# Antibody mutations against a Flavobacterium plasmid stabilization protein

The target, plasmid stabilization protein from Flavobacterium sp.: MEIIFMNSYLRALKKIKNADLILDLNKAIENVENAVTFSEILNVKKLSGFSNCYRIKVNNYRIGLVLDNNVITFVQFEHRKDIYKKFP

The starting antibody Fv, with heavy (HC) and light (LC) chains each numbered sequentially: VH: EVQLVESGGGLIQPGGSLRLSCVVSGFFDDLDVFSWIRQAPGKGLEWVSVIPLLDRTSYADSVKGRFTISRDSSQNTLYLQMNSLRAEDTAVYYCARMEDSGLAWGQGTLVTVSS VL: DIQMTQSPSPLSASVGDRVTITCQASQDISNDLNWYQQKPGKAPKLLIHDATSLEAGVPSRFSGSGSGTDFTFTISSLQPEDIATYYCQQDYILPVTFGGGTKVEIK

Backbone model:
């Protein structure tokens, strides 16, 4: 699927200091990119109350996603405790 | 404070090749986002190429297929391989890193493509 | 890509004048807009980030406003050292893209 990264997401990733988390993030991104349909994406859930907002679980962290016109935008990345303060 | 130093610019004939280098001081890892941005004489700023995480490179349509961005984290160096150069590629080429606010810029290196 | 349309270009003003430069984005970019100053032979210098936030050491005569698609950069009282070209830059998604620039001159 086509992927766009928001700069907010990219800046959040620069704060990571854990090499194992970086590897798991790379796998999650590859899973989204290699998926032919949205239903093939692993560990994804839709956010209640929003028509096009989703999240992917990666360990104790969450990736905030928006789906629009078959394009997946990576909007935010945060710890599970903090993600919903910033996304959506 | 990060410092970026470009090198490798010069005079080249149309159809020729050049490789630009950008040496980055300080912390450099696979999560940094680097861009090449150019400015033709008397013209505005134009993005050329970007390399973010997973080396998911993108190119402006005007350079796609001719230019290749890459990085070597062991040498703290960003590269731009420029092939099949054209007169319209004449510009000052800046390397830039995405910071918490805006971009950190190098001083630029001049590429002149002329017969 | 997000297109950035900047006006006026060029701009002539007198010392002490209020100078206003506008920038429009082709889509909503929230407040993710930066303003740069570039003098001849130099790399661009960041003045304002996130539409309104001044960088450290930037004189208070510089300001920015706006959100969404319409943004404004203002010099409250133009000084001789403010002669430069000014660029807006969207910072919302990659690739980062720039307005066409506004060359500010003293008339």
């Amino acid at each position: 699927m086509e992927i766009i990264f928001m700069n907010s997401y990219l800046r959040a990733l620069k704060k990571i200091k854990n090499a194992d988390l970086i590897l798991d993030l790379n796998k999650a991104i590859e899973n989204v990119e290699n998926a032919v349909t949205f239903s093939e994406i692993l560990n994804v859930k839709k956010l209640s109350g929003f028509s096009n907002c989703y999240r992917i679980k990666v360990n104790n962290y969450r990736i905030g996603l928006v789906l629009d016109n078959n394009v997946i935008t990576f909007v935010q990345f945060e710890h599970r405790k903090d993600i919903y303060k910033k996304f959506p | 404070e990060v410092q970026l130093v470009e090198s490798g610019g010069g005079l080249i004939q149309p159809g020729g090749s050049l490789r630009l280098s950008c040496v980055v001081s300080g912390f450099f890892d696979d999560l940094d986002v680097f861009s090449w941005i150019r400015q033709a004489p008397g013209k505005g700023l134009e993005w050329v190429s970007v390399i973010p995480l997973l080396d998911r490179t993108s190119y402006a349509d005007s350079v796609k297929g001719r230019f290749t961005i890459s990085r070597d984290s062991s040498q703290n160096t960003l590269y731009l391989q420029m092939n099949s150069l054209r007169a319209e590629d004449t510009a000052v080429y800046y390397c830039a890193r995405m910071e918490d606010s805006g971009l950190a810029w190098g001083q630029g290196t001049l590429v002149t493509v002329s017969s | 890509d997000i297109q950035m349309t900047q006006s006026p270009s060029p701009l002539s003003a007198s010392v002490g004048d209020r100078v206003t430069i506008t920038c429009q984005a082709s889509q909503d970019i929230s407040n993710d807009l930066n303003w740069y100053q570039q003098k001849p032979g130099k790399a661009p210098k960041l003045l304002i980030h996130d539409a309104t936030s001044l960088e450290a050491g930037v004189p208070s005569r510089f300001s920015g406003s706006g959100s969404g698609t319409d943004f404004t950069f203002t010099i409250s009282s133009l000084q001789p050292e403010d002669i430069a070209t000014y660029y807006c830059q969207q910072d919302y998604i990659l690739p980062v893209t720039f307005g066409g620039g506004t060359k500010v001159e003293i008339k």

All structures and binding outcomes here come from prediction, not measurement.

## Glutamate at HC 31, tryptophan at HC 102

Problem: Are glutamate in place of HC Leu31 and tryptophan in place of HC Gly102 expected to enhance or reduce affinity?

Solution: They are expected to reduce it greatly. In the incumbent, the best design so far, Leu31 in CDR-H1 rests against target Lys14 and Ile22, while Gly102 in CDR-H3 grazes target Arg11. The mutant cannot be placed reliably, and either mutation could be responsible.

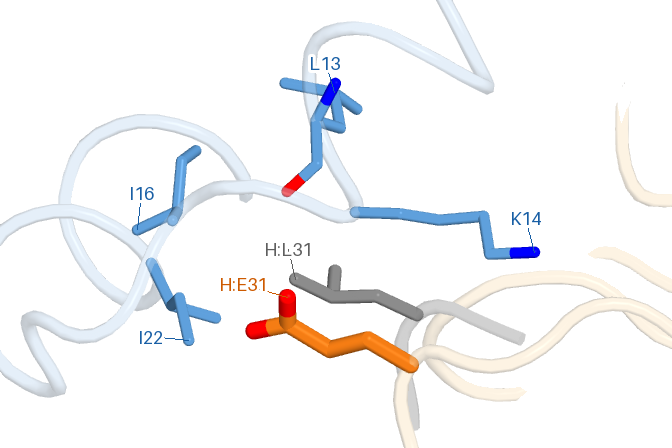
Glutamate in place of HC Leu31, overlaid on the earlier pose near target Lys14 and Ile22, with the old side chain gray, the new orange and the target blue. Dashes in these pictures mark polar contacts in a single prediction; only those that persist from model to model count as bonds in the text.

## Tryptophan at HC 53, threonine at HC 102

Problem: Do tryptophan in place of HC Leu53 and threonine in place of HC Gly102 make a weaker binder?

Solution: Yes, far weaker by prediction. Leu53 in CDR-H2 lies against Leu10 and Leu13 on a target helix, and the mutant has no dependable pose. Tryptophan may be too bulky there, but the glycine is also lost.

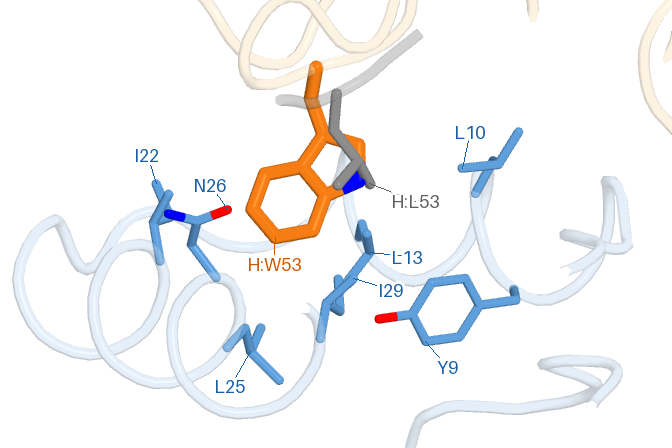
Tryptophan in place of HC Leu53, near target Leu10 and Leu13.

## Asparagine at HC 31

Problem: Should the mutant with asparagine in place of HC Leu31 bind worse than the incumbent?

Solution: No, it is predicted to bind about the same, and the incumbent stays. Asparagine keeps the contact with target Lys14, gives up Ile22 and hydrogen-bonds to the backbone of Leu13 and Ile16. The LC Leu94 backbone gains a hydrogen bond to target Asn7, while HC Asp32 loses its salt bridge with target Lys14. Gains and losses seem to cancel.

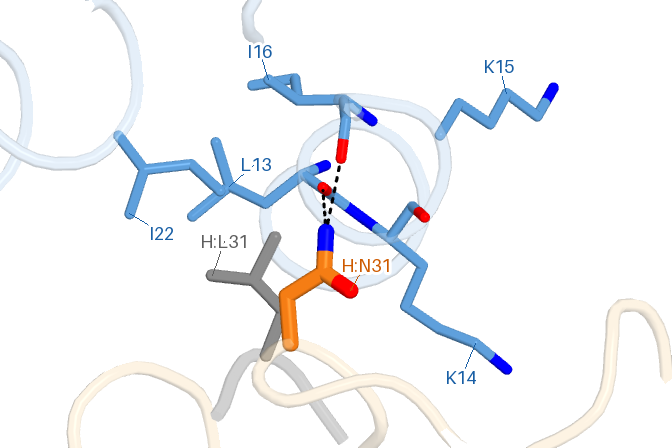
Asparagine in place of HC Leu31, near target Leu13, Lys14 and Ile16.

## Arginine at HC 102

Problem: Is arginine in place of HC Gly102 expected to enhance or reduce affinity?

Solution: It is expected to reduce it sharply. This mutation alone leaves the complex without a reliable pose. Glycine's faint contact with target Arg11 hardly explains that, so CDR-H3 may depend on its small size or backbone flexibility.

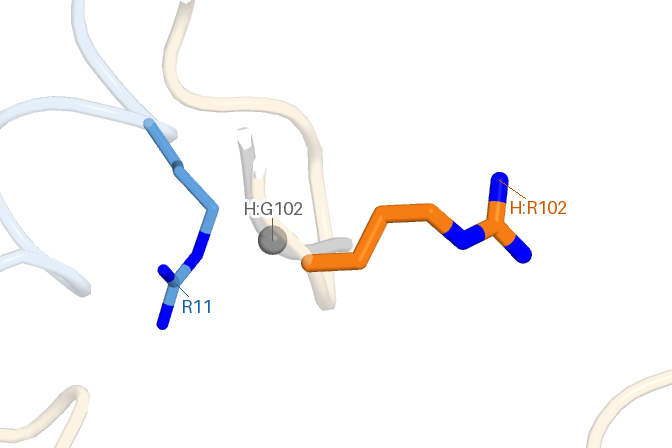
Arginine in place of HC Gly102, with target Arg11.

## Valine at HC 99, isoleucine at HC 102

Problem: Do valine in place of HC Glu99 and isoleucine in place of HC Gly102 weaken binding?

Solution: Yes, the predicted loss is large. The backbone of Glu99 hydrogen-bonds to target Arg11, and the mutant settles on no convincing position. Branched side chains might distort CDR-H3, but the two effects cannot be separated.

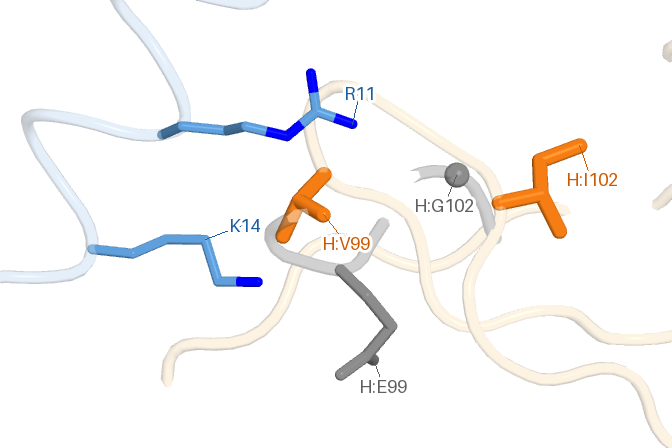
Valine and isoleucine in place of HC Glu99 and Gly102, overlaid on the earlier pose near target Arg11 and Lys14.

## Proline at HC 53

Problem: Should the mutant with proline in place of HC Leu53 bind worse than the incumbent?

Solution: No, it is predicted to bind better and becomes the incumbent. Proline meets target Leu10 and Leu13 just as leucine does, so the contacts do not explain the gain. Its ring may stiffen CDR-H2 in a useful shape while keeping the surface nonpolar.

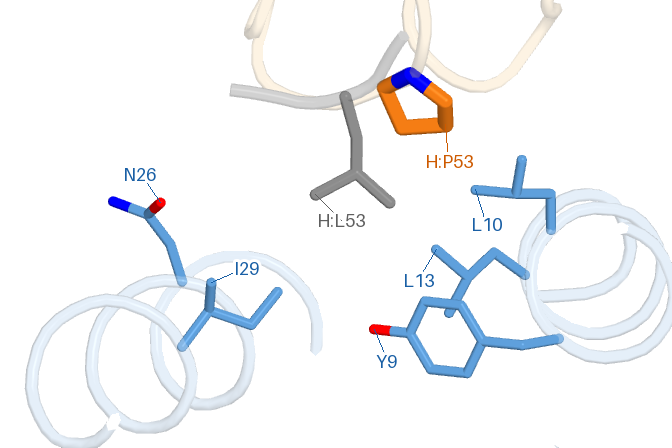
Proline in place of HC Leu53, near target Leu10 and Leu13.

## Tyrosine at HC 99

Problem: Is tyrosine in place of HC Glu99 expected to enhance or reduce affinity?

Solution: A large reduction is expected. Glu99 bonds to target Arg11 through its backbone, which tyrosine could also do, yet no trustworthy pose emerges. Perhaps the acidic side chain supports the loop's shape or complements the nearby positive charges of target Arg11 and Lys14.

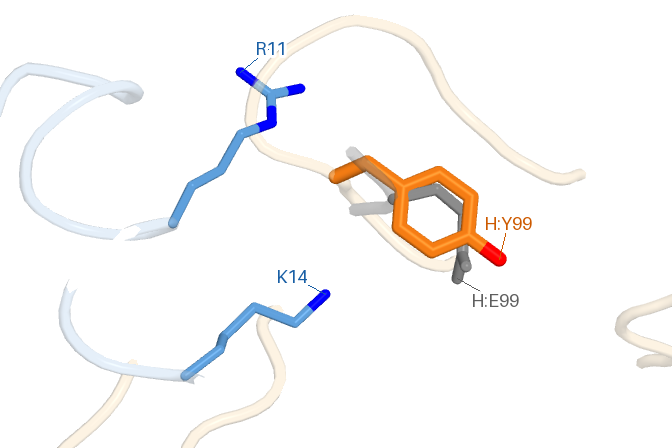
Tyrosine in place of HC Glu99, overlaid on the earlier pose near target Arg11 and Lys14.

## Threonine at HC 54, phenylalanine at LC 94

Problem: Do threonine in place of HC Leu54 and phenylalanine in place of LC Leu94 make a weaker binder?

Solution: Yes, much weaker as modelled. Leu54 in CDR-H2 leans on target Asn26, and Leu94 in CDR-L3 on target Leu10. The mutant's placement is uncertain. Threonine offers less nonpolar surface and phenylalanine needs more room, so either could be at fault.

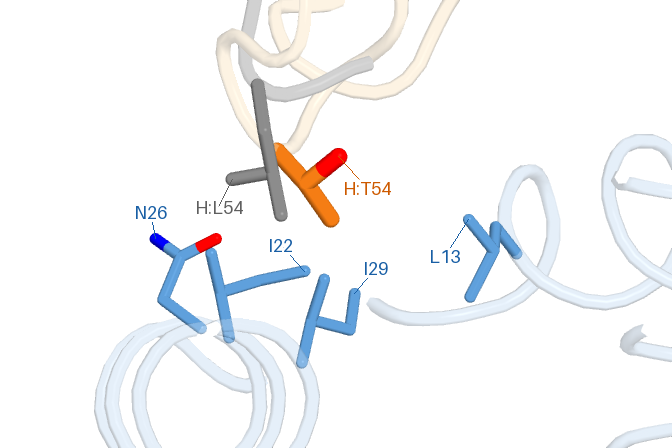
Threonine in place of HC Leu54, near target Asn26 and Ile29.

## Phenylalanine at HC 98

Problem: Should the mutant with phenylalanine in place of HC Met98 bind worse than the incumbent?

Solution: Yes, it is predicted to bind far worse. Met98 in CDR-H3 nestles among target Asn7, Leu10 and Arg11, and its backbone hydrogen-bonds to Lys14. With phenylalanine there is no reliable pose, suggesting that a flexible chain fits this helix where a rigid ring does not.

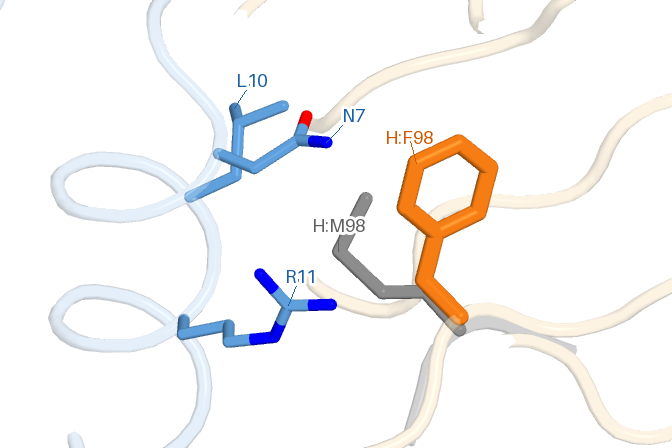
Phenylalanine in place of HC Met98, near target Asn7, Leu10 and Arg11.

## Tryptophan at LC 93

Problem: Is tryptophan in place of LC Ile93 expected to enhance or reduce affinity?

Solution: It is expected to reduce it severely. Ile93 in CDR-L3 covers target Ile4 and Met6, and the mutant cannot be positioned with confidence. The large indole ring probably crowds this stretch of the target.

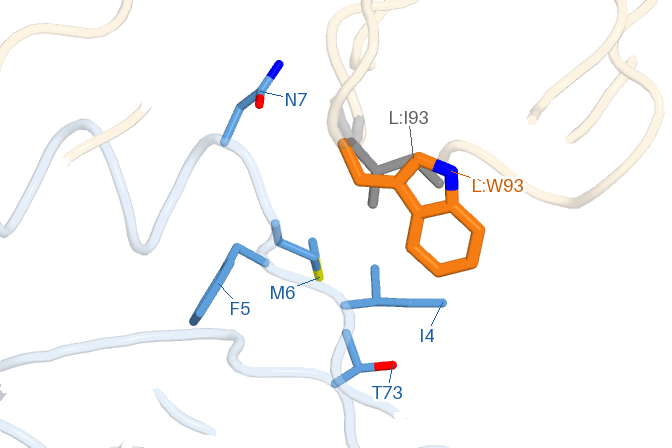
Tryptophan in place of LC Ile93, overlaid on the earlier pose near target Ile4 and Met6.

## Arginine at HC 102, alongside HC Pro53

Problem: With HC Pro53 present, does arginine in place of HC Gly102 weaken binding?

Solution: Yes, the prediction is far weaker. Glycine still only brushes target Arg11, and the mutant again lacks a dependable pose. The proline in CDR-H2 does not compensate.

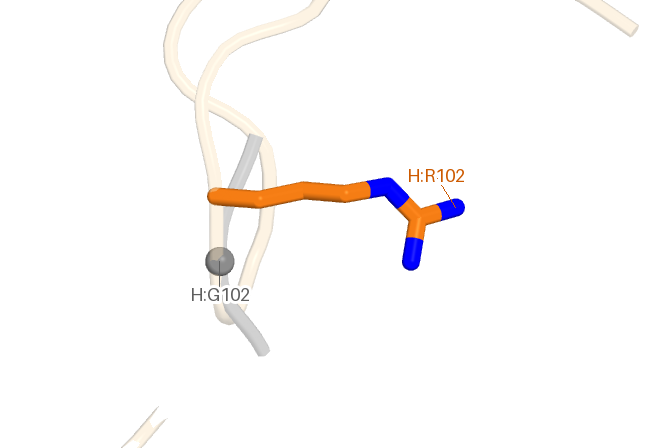
Arginine in place of HC Gly102, with no target residue close enough to draw.

## Glutamate at HC 102

Problem: Should the mutant with glutamate in place of HC Gly102 bind worse than the incumbent?

Solution: Yes, far worse by prediction. A negative charge might seem to suit target Arg11, but the pose is again unresolved. Since both charges fare badly, the loss of glycine itself is the likelier cause.

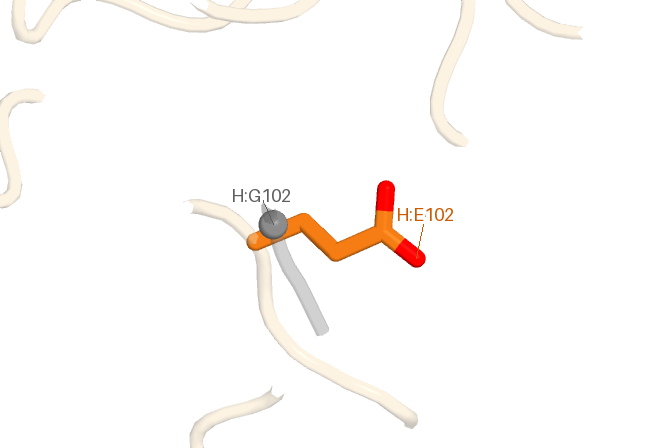
Glutamate in place of HC Gly102, with no target residue close enough to draw.

## Serine at LC 94

Problem: Is serine in place of LC Leu94 expected to enhance or reduce affinity?

Solution: It is expected to enhance it greatly, and this mutant becomes the incumbent. Leucine's contact with target Leu10 gives way to a hydrogen bond between the backbones of Ser94 and target Phe5. HC Leu54 also reaches target Leu25, while HC Pro53 leaves target Leu10. The smaller side chain plausibly lets CDR-L3 approach the target's strand closely enough to pair with it.

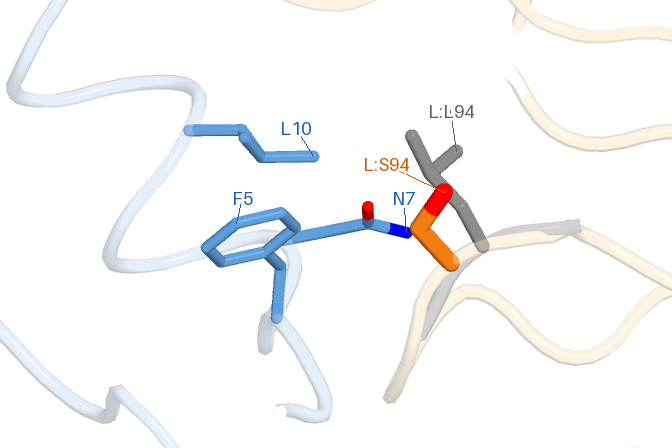
Serine in place of LC Leu94, near target Phe5, Asn7 and Leu10.

## Leucine at HC 52, arginine at HC 58

Problem: Do leucine in place of HC Pro52 and arginine in place of HC Ser58 make a weaker binder?

Solution: No, a stronger one by prediction, and both are carried forward. In CDR-H2, Pro52 only skims target Leu10, whereas leucine sits against both Phe5 and Leu10. Ser58 has no lasting contact, and arginine just reaches target Ile3 and Phe5.

HC Pro53 regains target Leu10, while HC Leu31 loses target Ile22 and HC Arg56 loses target Phe5. Fuller coverage of the hydrophobic patch may explain the gain, but neither mutation is tested alone.

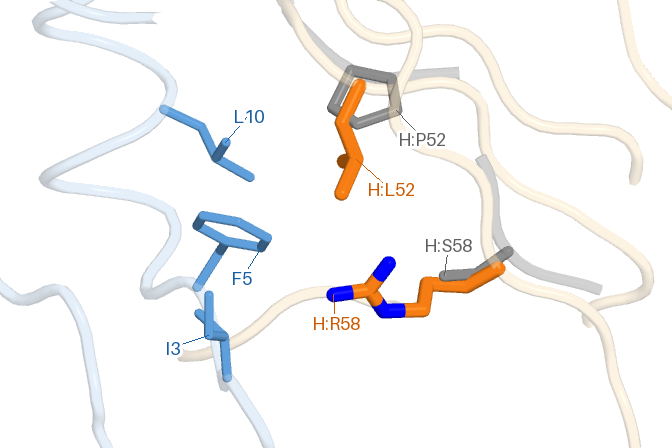
Leucine and arginine in place of HC Pro52 and Ser58, near target Ile3, Phe5 and Leu10.

## Threonine at HC 100

Problem: Should the mutant with threonine in place of HC Asp100 bind worse than the incumbent?

Solution: No, predicted binding is about the same, and the incumbent stays. This CDR-H3 position hydrogen-bonds to target Arg11 through its backbone before and after, so the negative charge appears dispensable.

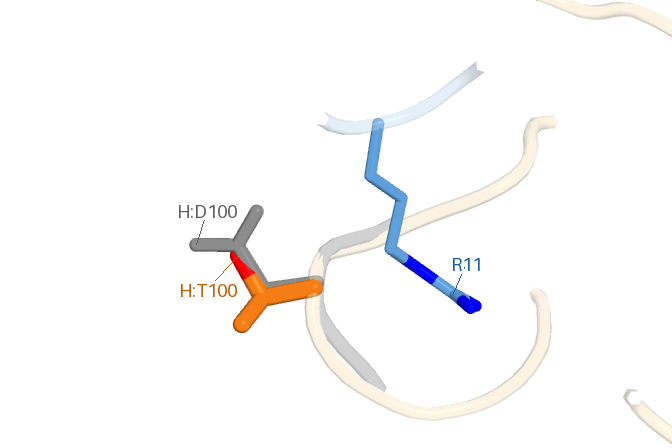
Threonine in place of HC Asp100, with target Arg11.

## Serine at HC 100

Problem: Is serine in place of HC Asp100 expected to enhance or reduce affinity?

Solution: It is expected to do neither, so aspartate remains. The backbone bond to target Arg11 survives again, suggesting that several small polar residues serve equally well.

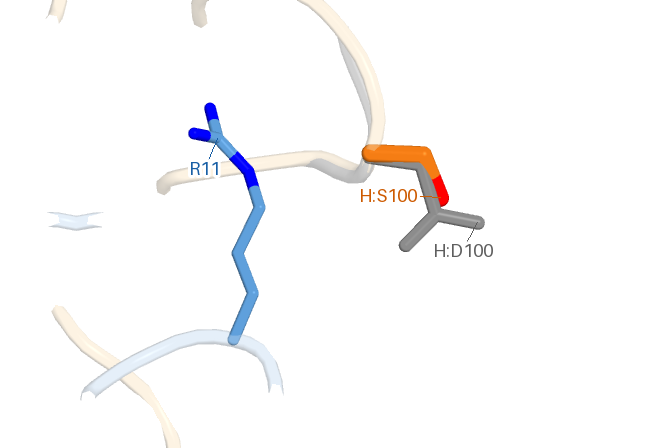
Serine in place of HC Asp100, with target Arg11.

## Glutamate at LC 93

Problem: Does glutamate in place of LC Ile93 weaken binding?

Solution: No, modelled binding is essentially unchanged, and isoleucine stays. Glutamate still touches target Ile4 but loses Met6, while LC Ser94 gains backbone and side-chain hydrogen bonds to target Asn7. These may offset the loss. Set beside tryptophan, this suggests that bulk matters more here than polarity.

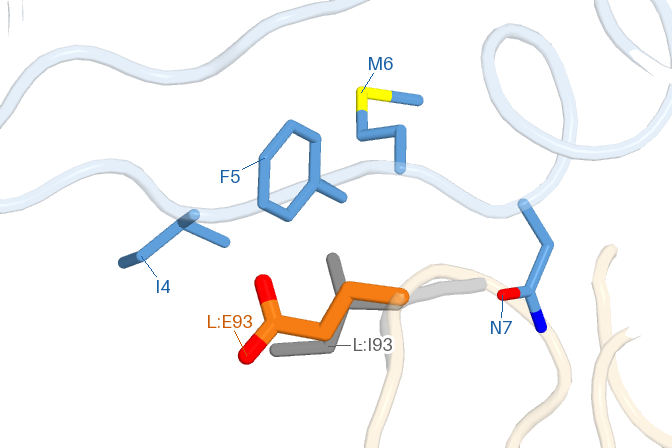
Glutamate in place of LC Ile93, near target Ile4, Met6 and Asn7.

## Phenylalanine at HC 31

Problem: Should the mutant with phenylalanine in place of HC Leu31 bind worse than the incumbent?

Solution: No, it is predicted to bind about as well, and the incumbent stands. Leucine now contacts target Ile16, whereas the ring spreads over Leu13, Lys17 and Ile22. The HC Met98 backbone loses its bond to target Lys14, which may cancel the benefit.

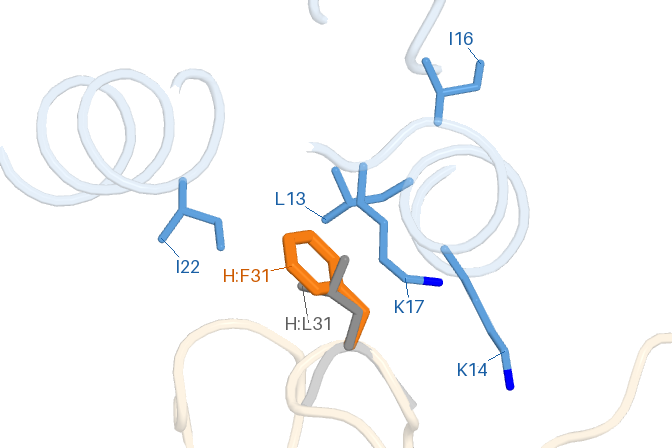
Phenylalanine in place of HC Leu31, near target Leu13, Lys17 and Ile22.

## What the predictions favor

The best design carries HC Leu52, Pro53 and Arg58 with LC Ser94. Its modelled interface is confident, and it is predicted to bind far better than the start.

Its sequence: VH: EVQLVESGGGLIQPGGSLRLSCVVSGFFDDLDVFSWIRQAPGKGLEWVSVILPLDRTRYADSVKGRFTISRDSSQNTLYLQMNSLRAEDTAVYYCARMEDSGLAWGQGTLVTVSS VL: DIQMTQSPSPLSASVGDRVTITCQASQDISNDLNWYQQKPGKAPKLLIHDATSLEAGVPSRFSGSGSGTDFTFTISSLQPEDIATYYCQQDYISPVTFGGGTKVEIK

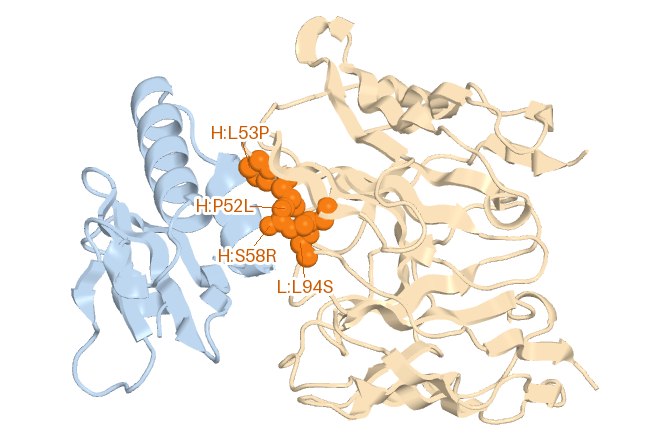
The final complex, with the target pale blue, the binder pale orange and the mutated side chains as orange spheres.

The predictions favor modest nonpolar side chains around target Phe5, Leu10 and Leu13, supplied by HC Val33, Leu52, Pro53 and the flexible Met98. HC Leu54 extends this coverage to target Leu25 and Asn26. They also favor a small residue at LC 94, where serine pairs with the backbone of target Phe5, beside the backbone bond from LC Tyr92 to target Asn7.

Complementary charges accompany this core, though they are not tested directly: LC Asp91 meets target Arg11, HC Asp32 meets target Lys14, and HC Arg56 meets target Glu33.

There is latitude at HC 31 for asparagine or phenylalanine, at HC 100 for small polar residues, and at LC 93 for glutamate. The predictions favor keeping HC Gly102 and Glu99, and avoiding phenylalanine at HC 98 and tryptophan at LC 93.